Engineer: The binder covers a patch of helices and loops where aromatic side chains sit among charged ones. The target is a DUF5063 domain-containing protein from Acidobacteriota.

Target sequence: MTREEIRRSIEFFMDVILGDHPVDEREKKLSFALDRLAIAFHFADYDFDETEYPEAVTTDYSTLRERVAANFPNLGLYNVVLEINEKLGEDVLGTGDAIDDICDIAGHMEEVLWCWENTSIDDALWRFKEPYSWHWGKHLRDLQSCLFEKLCG

Starting minibinder: MRVIFKGNVVLVLREKGSKNLEVIVTLINIRERTESFFLFEAPPEKIEAFAEELLSLSDEELERLASDEEAIKALAERYGVELVGSKKRRYLIR

Modelled complex:
């Protein structure tokens, strides 16, 4: 997967969640878009750019959530395991929010696309790859599980 | 790839190219929404020794070390591990 293919995967995800699509097609398209992002992570190699840049300009969360919720009226809350580990029977169940998952991923993806245009491709890929490990990766995997049960169940 | 959370610090061990590992030390300050990122690189045996040292620290000691670039760089140098980059940014996501 090339850097251009990574960018296109991000752009496709953003188009599926915010662009003009029939509501009944969005969940399947979203499922595919999430798979593309997950694959893109494995190819997002970068040379770290130490240059200091201004803070990215991104969409306000409440504005983003309103738009996403309108596009996915049938997604909502679901059960999640807060920590996946080997300590059986000690799990803490939490409440996942599929709209929040989409918005949290989109916030990172919007920042990445801003960096692609306004900083450097290496800086953009740093902002894509690193937060997967500690933030949007968990949201992506939880959302994929939710969609799997909904679409294939 | 291994991801280890110790207090407010995230340690990520992953391959870089075909022969090196990298260790990423990220200090997340939830109140200030800031992130201090440190990228270290060396051959696997040196990276693993450095990572074991970091994991042996208390959460408080590791957070203090990650707040002091000169100190964490000096520790890495004792293991033959190069600090190849660092950056601090305001993190935008909760």
């Amino acid at each position: 997967m090339t850097r251009e293919e990574i960018r296109r995967s991000i752009e496709f995800f953003m188009d599926v969640i915010l662009g003009d699509h029939p509501v009944d097609e969005r969940e399947k398209k979203l499922s595919f878009a999430l798979d593309r992002l997950a694959i893109a992570f494995h190819f997002a190699d970068y040379d770290f750019d130490e240059t200091e840049y201004p803070e990215a300009v991104t969409t306000d969360y409440s504005t983003l959530r309103e738009r996403v919720a309108a596009n996915f009226p049938n997604l909502g809350l679901y059960n999640v395991v807060l920590e996946i580990n080997e300590k059986l029977g000690e799990d803490v169940l939490g409440t996942g929010d599929a709209i929040d998952d989409i918005c949290d991923i989109a916030g990172h993806m919007e920042e990445v696309l801003w960096c692609w245009e306004n900083t450097s491709i290496d800086d953009a890929l740093w902002r894509f790859k690193e937060p997967y490990s500690w933030h949007w990766g968990k949201h992506l995997r939880d959302l994929q599980s939710c969609l799997f049960e909904k679409l294939c169940g | 790839m291994r991801v280890i959370f110790k207090g407010n610090v995230v340690l990520v061990l992953r391959e870089k190219g075909s022969k090196n590992l990298e260790v990423i030390v990220t200090l997340i300050n939830i109140r200030e929404r800031t992130e201090s990122f440190f990228l270290f690189e060396a051959p696997p045996e040196k990276i693993e020794a450095f990572a074991e040292e970091l994991l042996s620290l208390s959460d408080e000691e590791l957070e203090r070390l990650a707040s002091d670039e000169e100190a964490i760089k000096a520790l890495a140098e004792r293991y033959g591990v190069e600090l190849v980059g660092s950056k601090k940014r305001r993190y935008l996501i909760r």

Analyst: All effects on binding here are estimated from modeled structures, and none has been tested experimentally. Mutations are always in the binder, and the residues they touch are the target's. Each mutant is compared with the template, the best design so far.

Engineer: What about Glu35 to Asp with Arg90 to Gln? Glu35 grazes Trp134, and Arg90 forms a salt bridge with Glu55.

Analyst: The pair is predicted to be damaging, and no reliable pose emerges. Glutamine lacks the charge for that bridge, which may contribute.

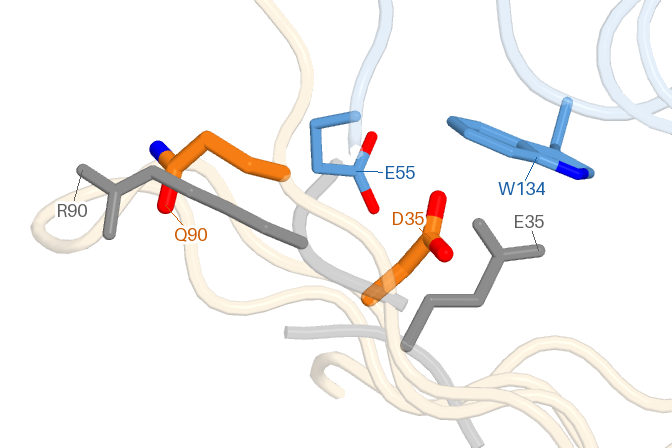
Arg90 to Gln and Glu35 to Asp near Glu55 and Trp134, with old side chains gray, new ones orange and target residues blue. Each close-up shows one of several predicted models, with close polar atoms joined by dashes; a bond that most other predictions lack is treated as absent in the text.

Engineer: Take Phe5 to Tyr, Phe37 to His, Lys87 to Met and Arg94 to Tyr. Phe5 touches Trp134, and Phe37 lies against Phe48, Trp126 and Glu130. Lys87 pairs with Asp123, and Arg94 with Asp100 and Asp104.

Analyst: This mutant is predicted to be severely damaging, with no dependable placement. Removing two positive charges that face acidic partners is a plausible cause.

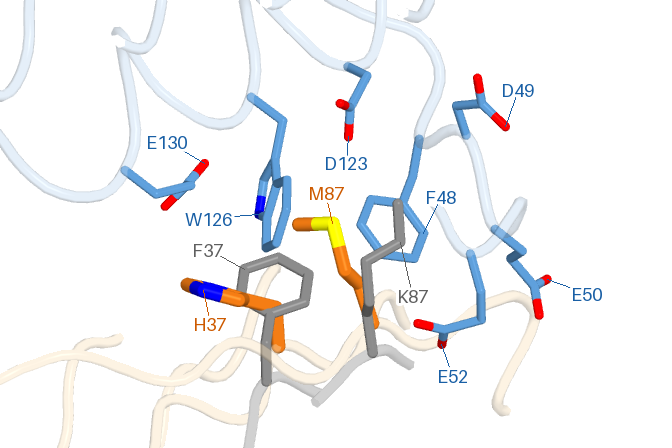
Lys87 to Met and Phe37 to His, overlaid on the template's pose near Phe48, Asp123 and Trp126.

Engineer: And Ile24 to Val, Phe37 to Met, Leu92 to Ala and Ile93 to Thr? In order, the originals touch Glu130 faintly, the Phe48 and Trp126 patch, Glu55, and Gly107 with His108.

Analyst: They are predicted to be damaging. The pose is uncertain, but all four shed hydrophobic bulk, so packing may suffer.

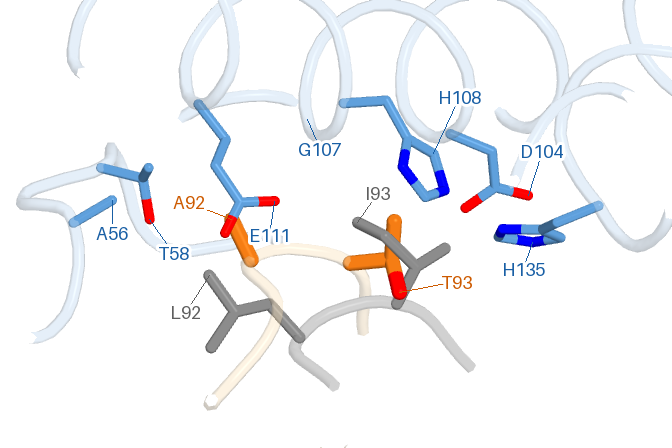
Ile93 to Thr and Leu92 to Ala near Gly107 and His108.

Engineer: Consider Met1 to Trp, Lys87 to Arg, Arg89 to Tyr and Tyr91 to Val. Met1 meets Phe41 and Tyr91 meets Trp134. Lys87 binds Asp123 and the backbone of Asp49 and Thr51, while Arg89 pairs with Glu111.

Analyst: The set is predicted to be highly damaging, leaving no credible pose. Arginine keeps the charge at 87 but may not fit lysine's niche, though the other mutations could equally be responsible.

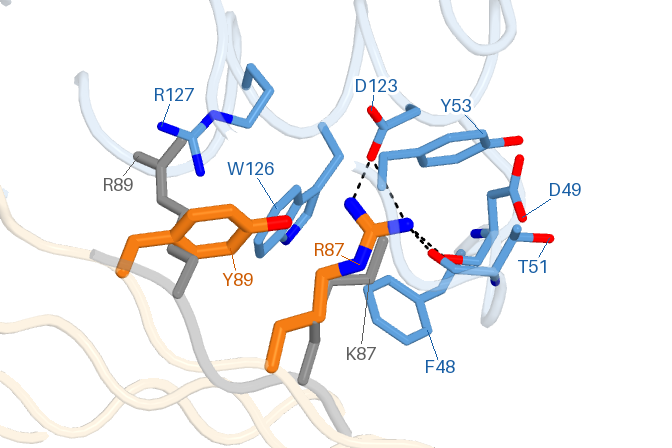
Lys87 to Arg and Arg89 to Tyr near Asp49, Asp123 and Trp126.

Engineer: How about Glu35 to Phe and Ile93 to Ser? Glu35 only brushes Trp134, and Ile93 rests on Gly107 and His108.

Analyst: These are predicted to be advantageous, and this becomes the template. Phe35 packs against Trp126 and Trp134, and Ser93 hydrogen-bonds to the Asp104 backbone, although the binder's Arg89 loses its bridge to Glu111. A ring probably suits two tryptophans better than a carboxylate does, but either mutation could carry the gain.

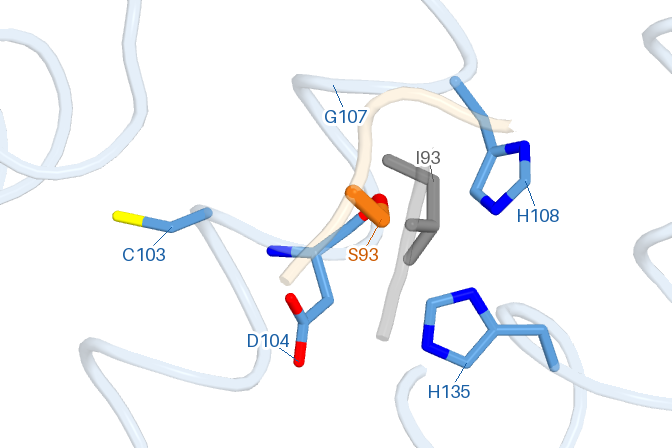
Ile93 to Ser near Asp104, Gly107 and His108.

Engineer: Now Phe5 to Tyr, Arg14 to Ile, Gly85 to Ala and Arg90 to Lys. Phe5 contacts Trp134, Arg14 binds Tyr46 and Glu130, Gly85 skims Phe48 and Glu50, and Arg90 has a backbone hydrogen bond with Arg127.

Analyst: Together they are predicted to be advantageous, and all carry forward. Tyr5 and Ile14 make no lasting contact, but Ala85 packs on Phe48 and Glu50, and Lys90 adds packing and a backbone hydrogen bond with Glu55. Those gains may outweigh the lost salt bridge.

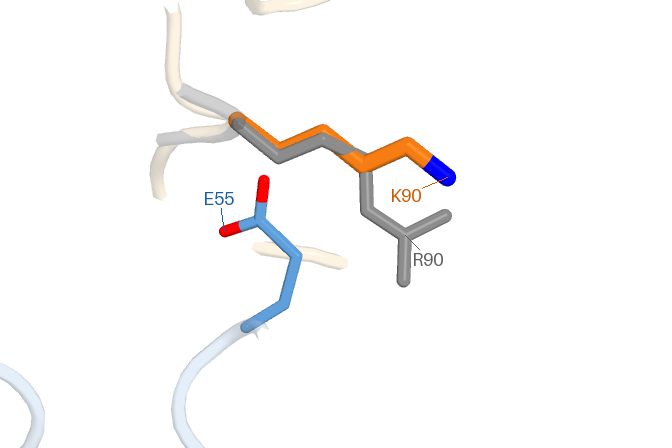
Arg90 to Lys beside Glu55.

Engineer: What of Ile24 to Thr with Leu92 to Ile? Ile24 has no steady partner, while Leu92 now touches Asp104, Gly107, His108 and His135, with a backbone hydrogen bond to Glu111.

Analyst: The combination is predicted to be very damaging. Ile92 contacts just Thr58 and Gly107, and Thr24 nothing. The cost could lie in that rearrangement, or in a polar residue unsettling the binder's strand at 24.

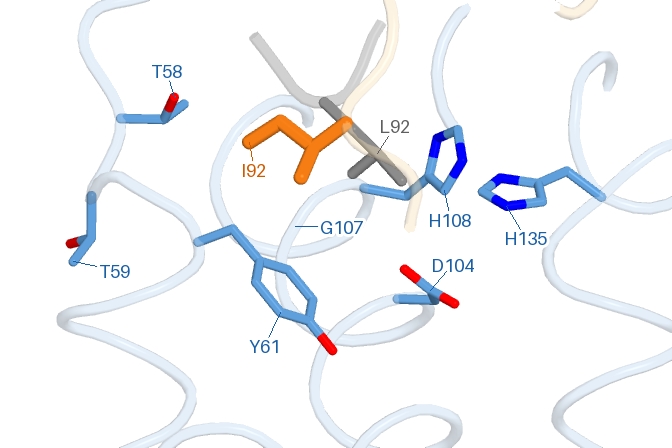
Leu92 to Ile near Thr58, Gly107 and His108.

Engineer: Suppose Leu92 to Ile comes with Glu15 to Ala, Tyr91 to Trp and Arg94 to Gly. Glu15 sits near the like-charged Glu130, Tyr91 touches His108 and Trp134, and Arg94 lies on Tyr61 and pairs with Asp104.

Analyst: That is predicted to be strongly damaging. Trp91 keeps the same partners, Ala15 has none, and Ile92 scarcely reaches Thr58. Gly94 makes only a backbone hydrogen bond with Asp104, so losing arginine's packing and charge may matter.

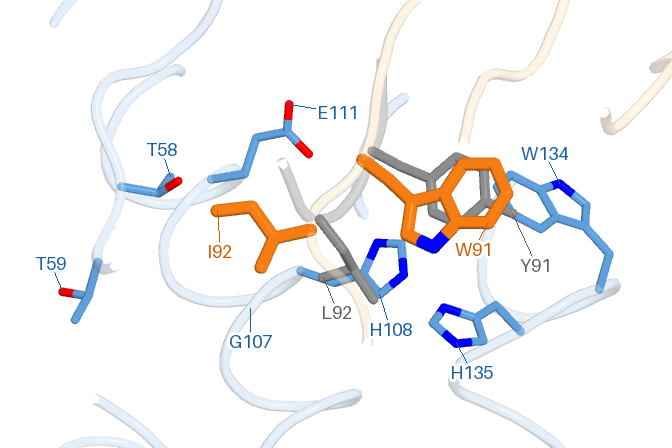
Leu92 to Ile and Tyr91 to Trp near Thr58, His108 and Trp134.

Engineer: Next come Thr26 to Ala, Ala85 to Met, Lys87 to Tyr and Leu92 to Thr. Thr26 grazes Trp134, Ala85 and Lys87 lie against Phe48 and Glu50, and Leu92 sits by Gly107.

Analyst: These are predicted to be severely damaging, and the binder docks differently. Positions 26, 85 and 87 lose steady contact, while Thr92 bonds to Phe48, backbone to backbone. Bulkier residues at 85 and 87 may not fit the original site, and tyrosine cannot replace the bridge to Asp123.

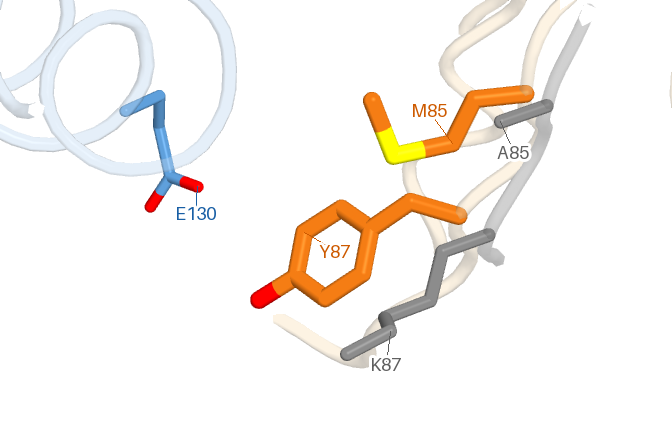
Lys87 to Tyr and Ala85 to Met, with the old binder overlaid on the new pose and Glu130 drawn.

Engineer: What about Ile28 to Pro, Phe35 to Glu, Phe37 to His and Lys90 to Arg? The first three cover Trp134, Trp126 and Phe48 between them, and Lys90 contacts Glu55 and Arg127.

Analyst: The mutant is predicted to be highly damaging, without a trustworthy pose. Proline may disrupt the binder's strand, while glutamate and histidine make its face toward the aromatic patch more polar.

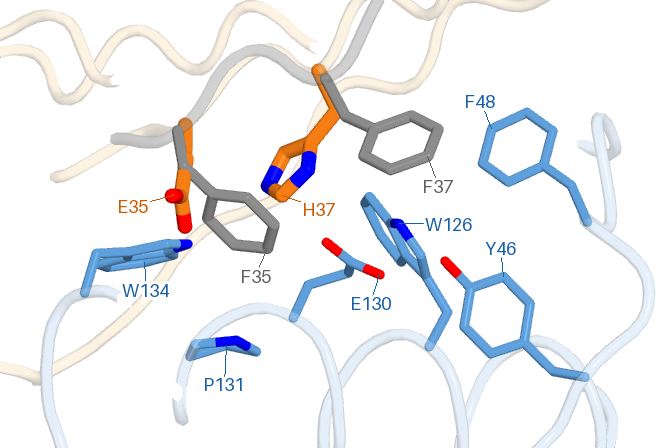
Phe37 to His and Phe35 to Glu, overlaid on the template's pose near Phe48, Trp126 and Trp134.

Engineer: And Leu13 to Met, Lys88 to Glu, Arg89 to Gln and Arg94 to Leu? Leu13 touches Trp134, Lys88 brushes Glu55, Arg89 bonds to the Tyr53 backbone, and Arg94 pairs with Asp104.

Analyst: This set is predicted to be very damaging, and its placement is unresolved. Removing three positive charges and adding a negative one probably suits this acidic surface poorly.

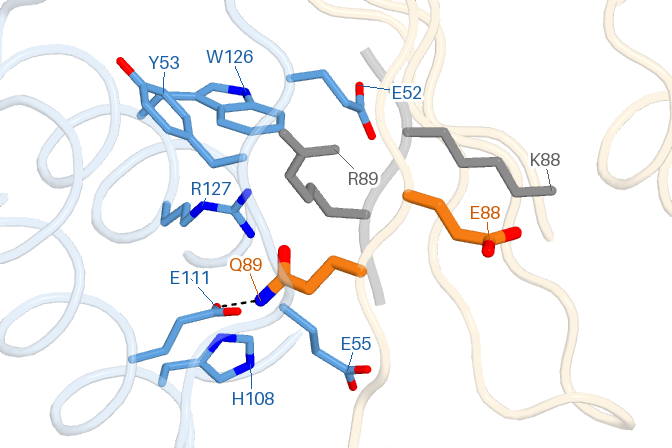
Arg89 to Gln and Lys88 to Glu near Tyr53, Glu55 and Arg127.

Engineer: Take Val10 to Ile, Asp59 to Glu, Ala85 to Gly and Leu92 to Ile. The first two lack steady partners, Ala85 touches Phe48 and Glu50, and Leu92 spans Asp104 to His135.

Analyst: They are predicted to be advantageous, giving a new template. Ile92 packs on Tyr61 and Gly107, Ile10 grazes Trp134, Gly85 skims Phe48, and Glu59 stays clear. The binder's Val12 gains contact with Trp134, and its Arg89 leaves the like-charged Arg127, which may help. Ile92 also appears in two damaging mutants, so its effect seems to depend on accompanying mutations.

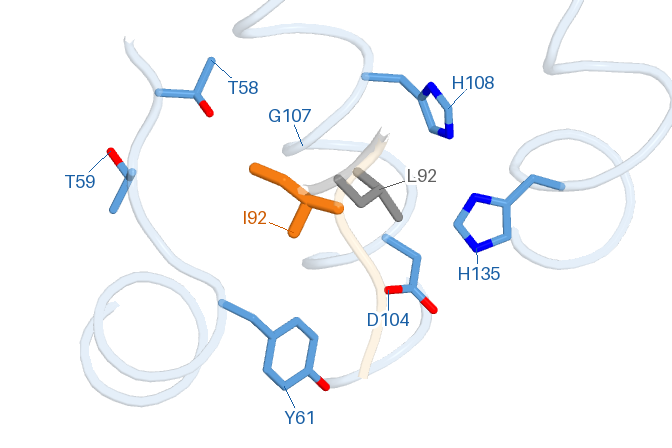
Leu92 to Ile near Tyr61 and Gly107.

Engineer: How do Lys19 to Leu, Phe37 to His, Ile92 to Arg and Ser93 to Ile fare? Lys19 has no stable contact, Phe37 covers Phe48 and Trp126, Ile92 meets Tyr61 and Gly107, and Ser93 lightly touches Tyr61, Asp104 and His135.

Analyst: They are predicted to be strongly damaging, with no convincing pose. Every mutant containing His37 fares badly, suggesting a need for phenylalanine's nonpolar ring, though that mutation never appears alone.

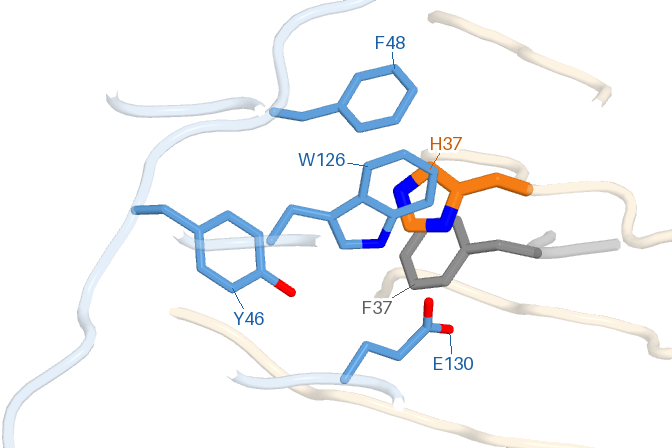
Phe37 to His near Phe48, Trp126 and Glu130.

Engineer: What about Leu13 to Ile and Val23 to Leu? Neither residue steadily touches the target in this template.

Analyst: Both together are predicted to be tolerated, with essentially no change, so the template stays. The replacements make no contact either, as might be expected of conservative swaps outside the interface.

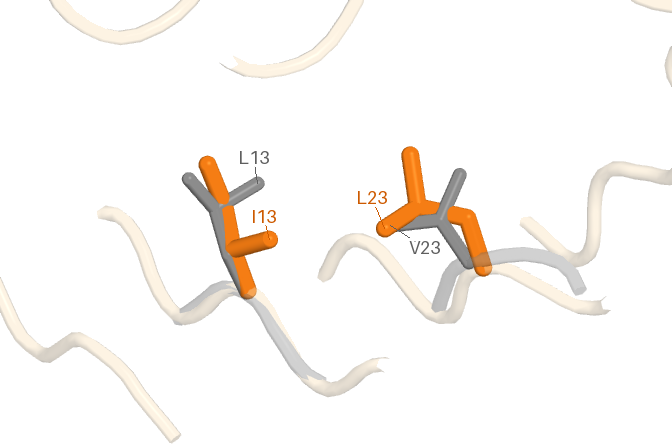
Leu13 to Ile and Val23 to Leu, with no target residue close enough to draw.

Engineer: Consider Phe35 to Trp, Val84 to Ile, Arg89 to Leu and Arg94 to Gln. Phe35 touches Trp126, Arg127 and Trp134, and Val84 grazes Glu50. Arg89 bonds to the Tyr53 backbone, and Arg94 now pairs with Asp97 and Asp100.

Analyst: The mutant is predicted to be damaging. Trp35 additionally reaches Glu130 and Pro131, and Ile84 changes little. However, Leu89 loses the hydrogen bond, and Gln94 keeps Tyr61 but loses both salt bridges. Extra packing apparently fails to compensate.

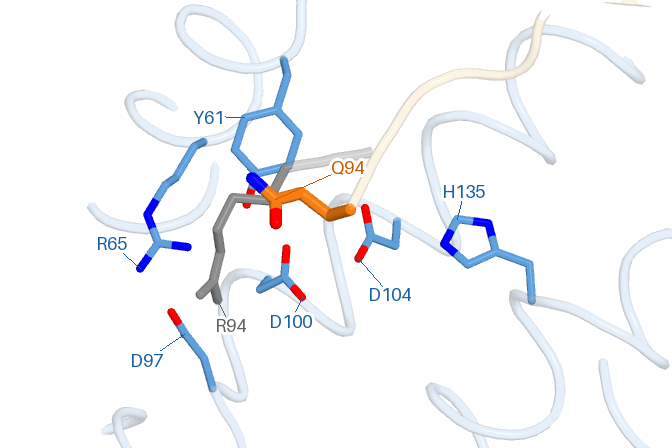
Arg94 to Gln near Tyr61, Asp97 and Asp100.

Engineer: Which design comes out best overall?

Analyst: The template that introduces Ile10 and Glu59 does. It is predicted to be strongly advantageous over the start, with a confidently modeled interface.

Final sequence: MRVIYKGNVILVLIEKGSKNLEVIVTLINIRERTFSFFLFEAPPEKIEAFAEELLSLSEEELERLASDEEAIKALAERYGVELVGSKKRKYISR

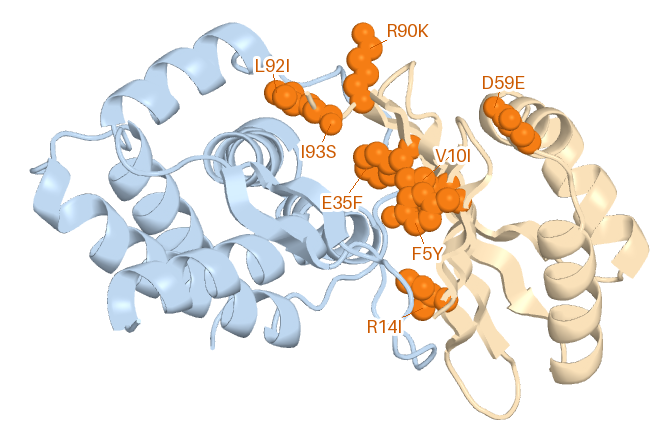
The whole final complex, with the target pale blue, the binder pale orange and side chains that differ from the start as orange spheres.

Engineer: What does this target want from a binder?

Analyst: The predictions favor nonpolar cover for its Phe48, Trp126 and Trp134, supplied by the binder's Phe35 and Phe37 with support from Val12, Ile28 and Tyr91. They favor Lys87 facing Asp123 and the nearby loop backbone, Arg89 reaching the Tyr53 backbone, Lys90 beside Glu55, and Arg94 facing the aspartates near Tyr61. Position 85 seems best kept small, and 92 aliphatic. Since mutations always come in groups, these preferences are inferences, but they argue against polar replacements at 35 and 37, bulk at 85 and 87, and stripping positive charge from the binder's last strand and tail.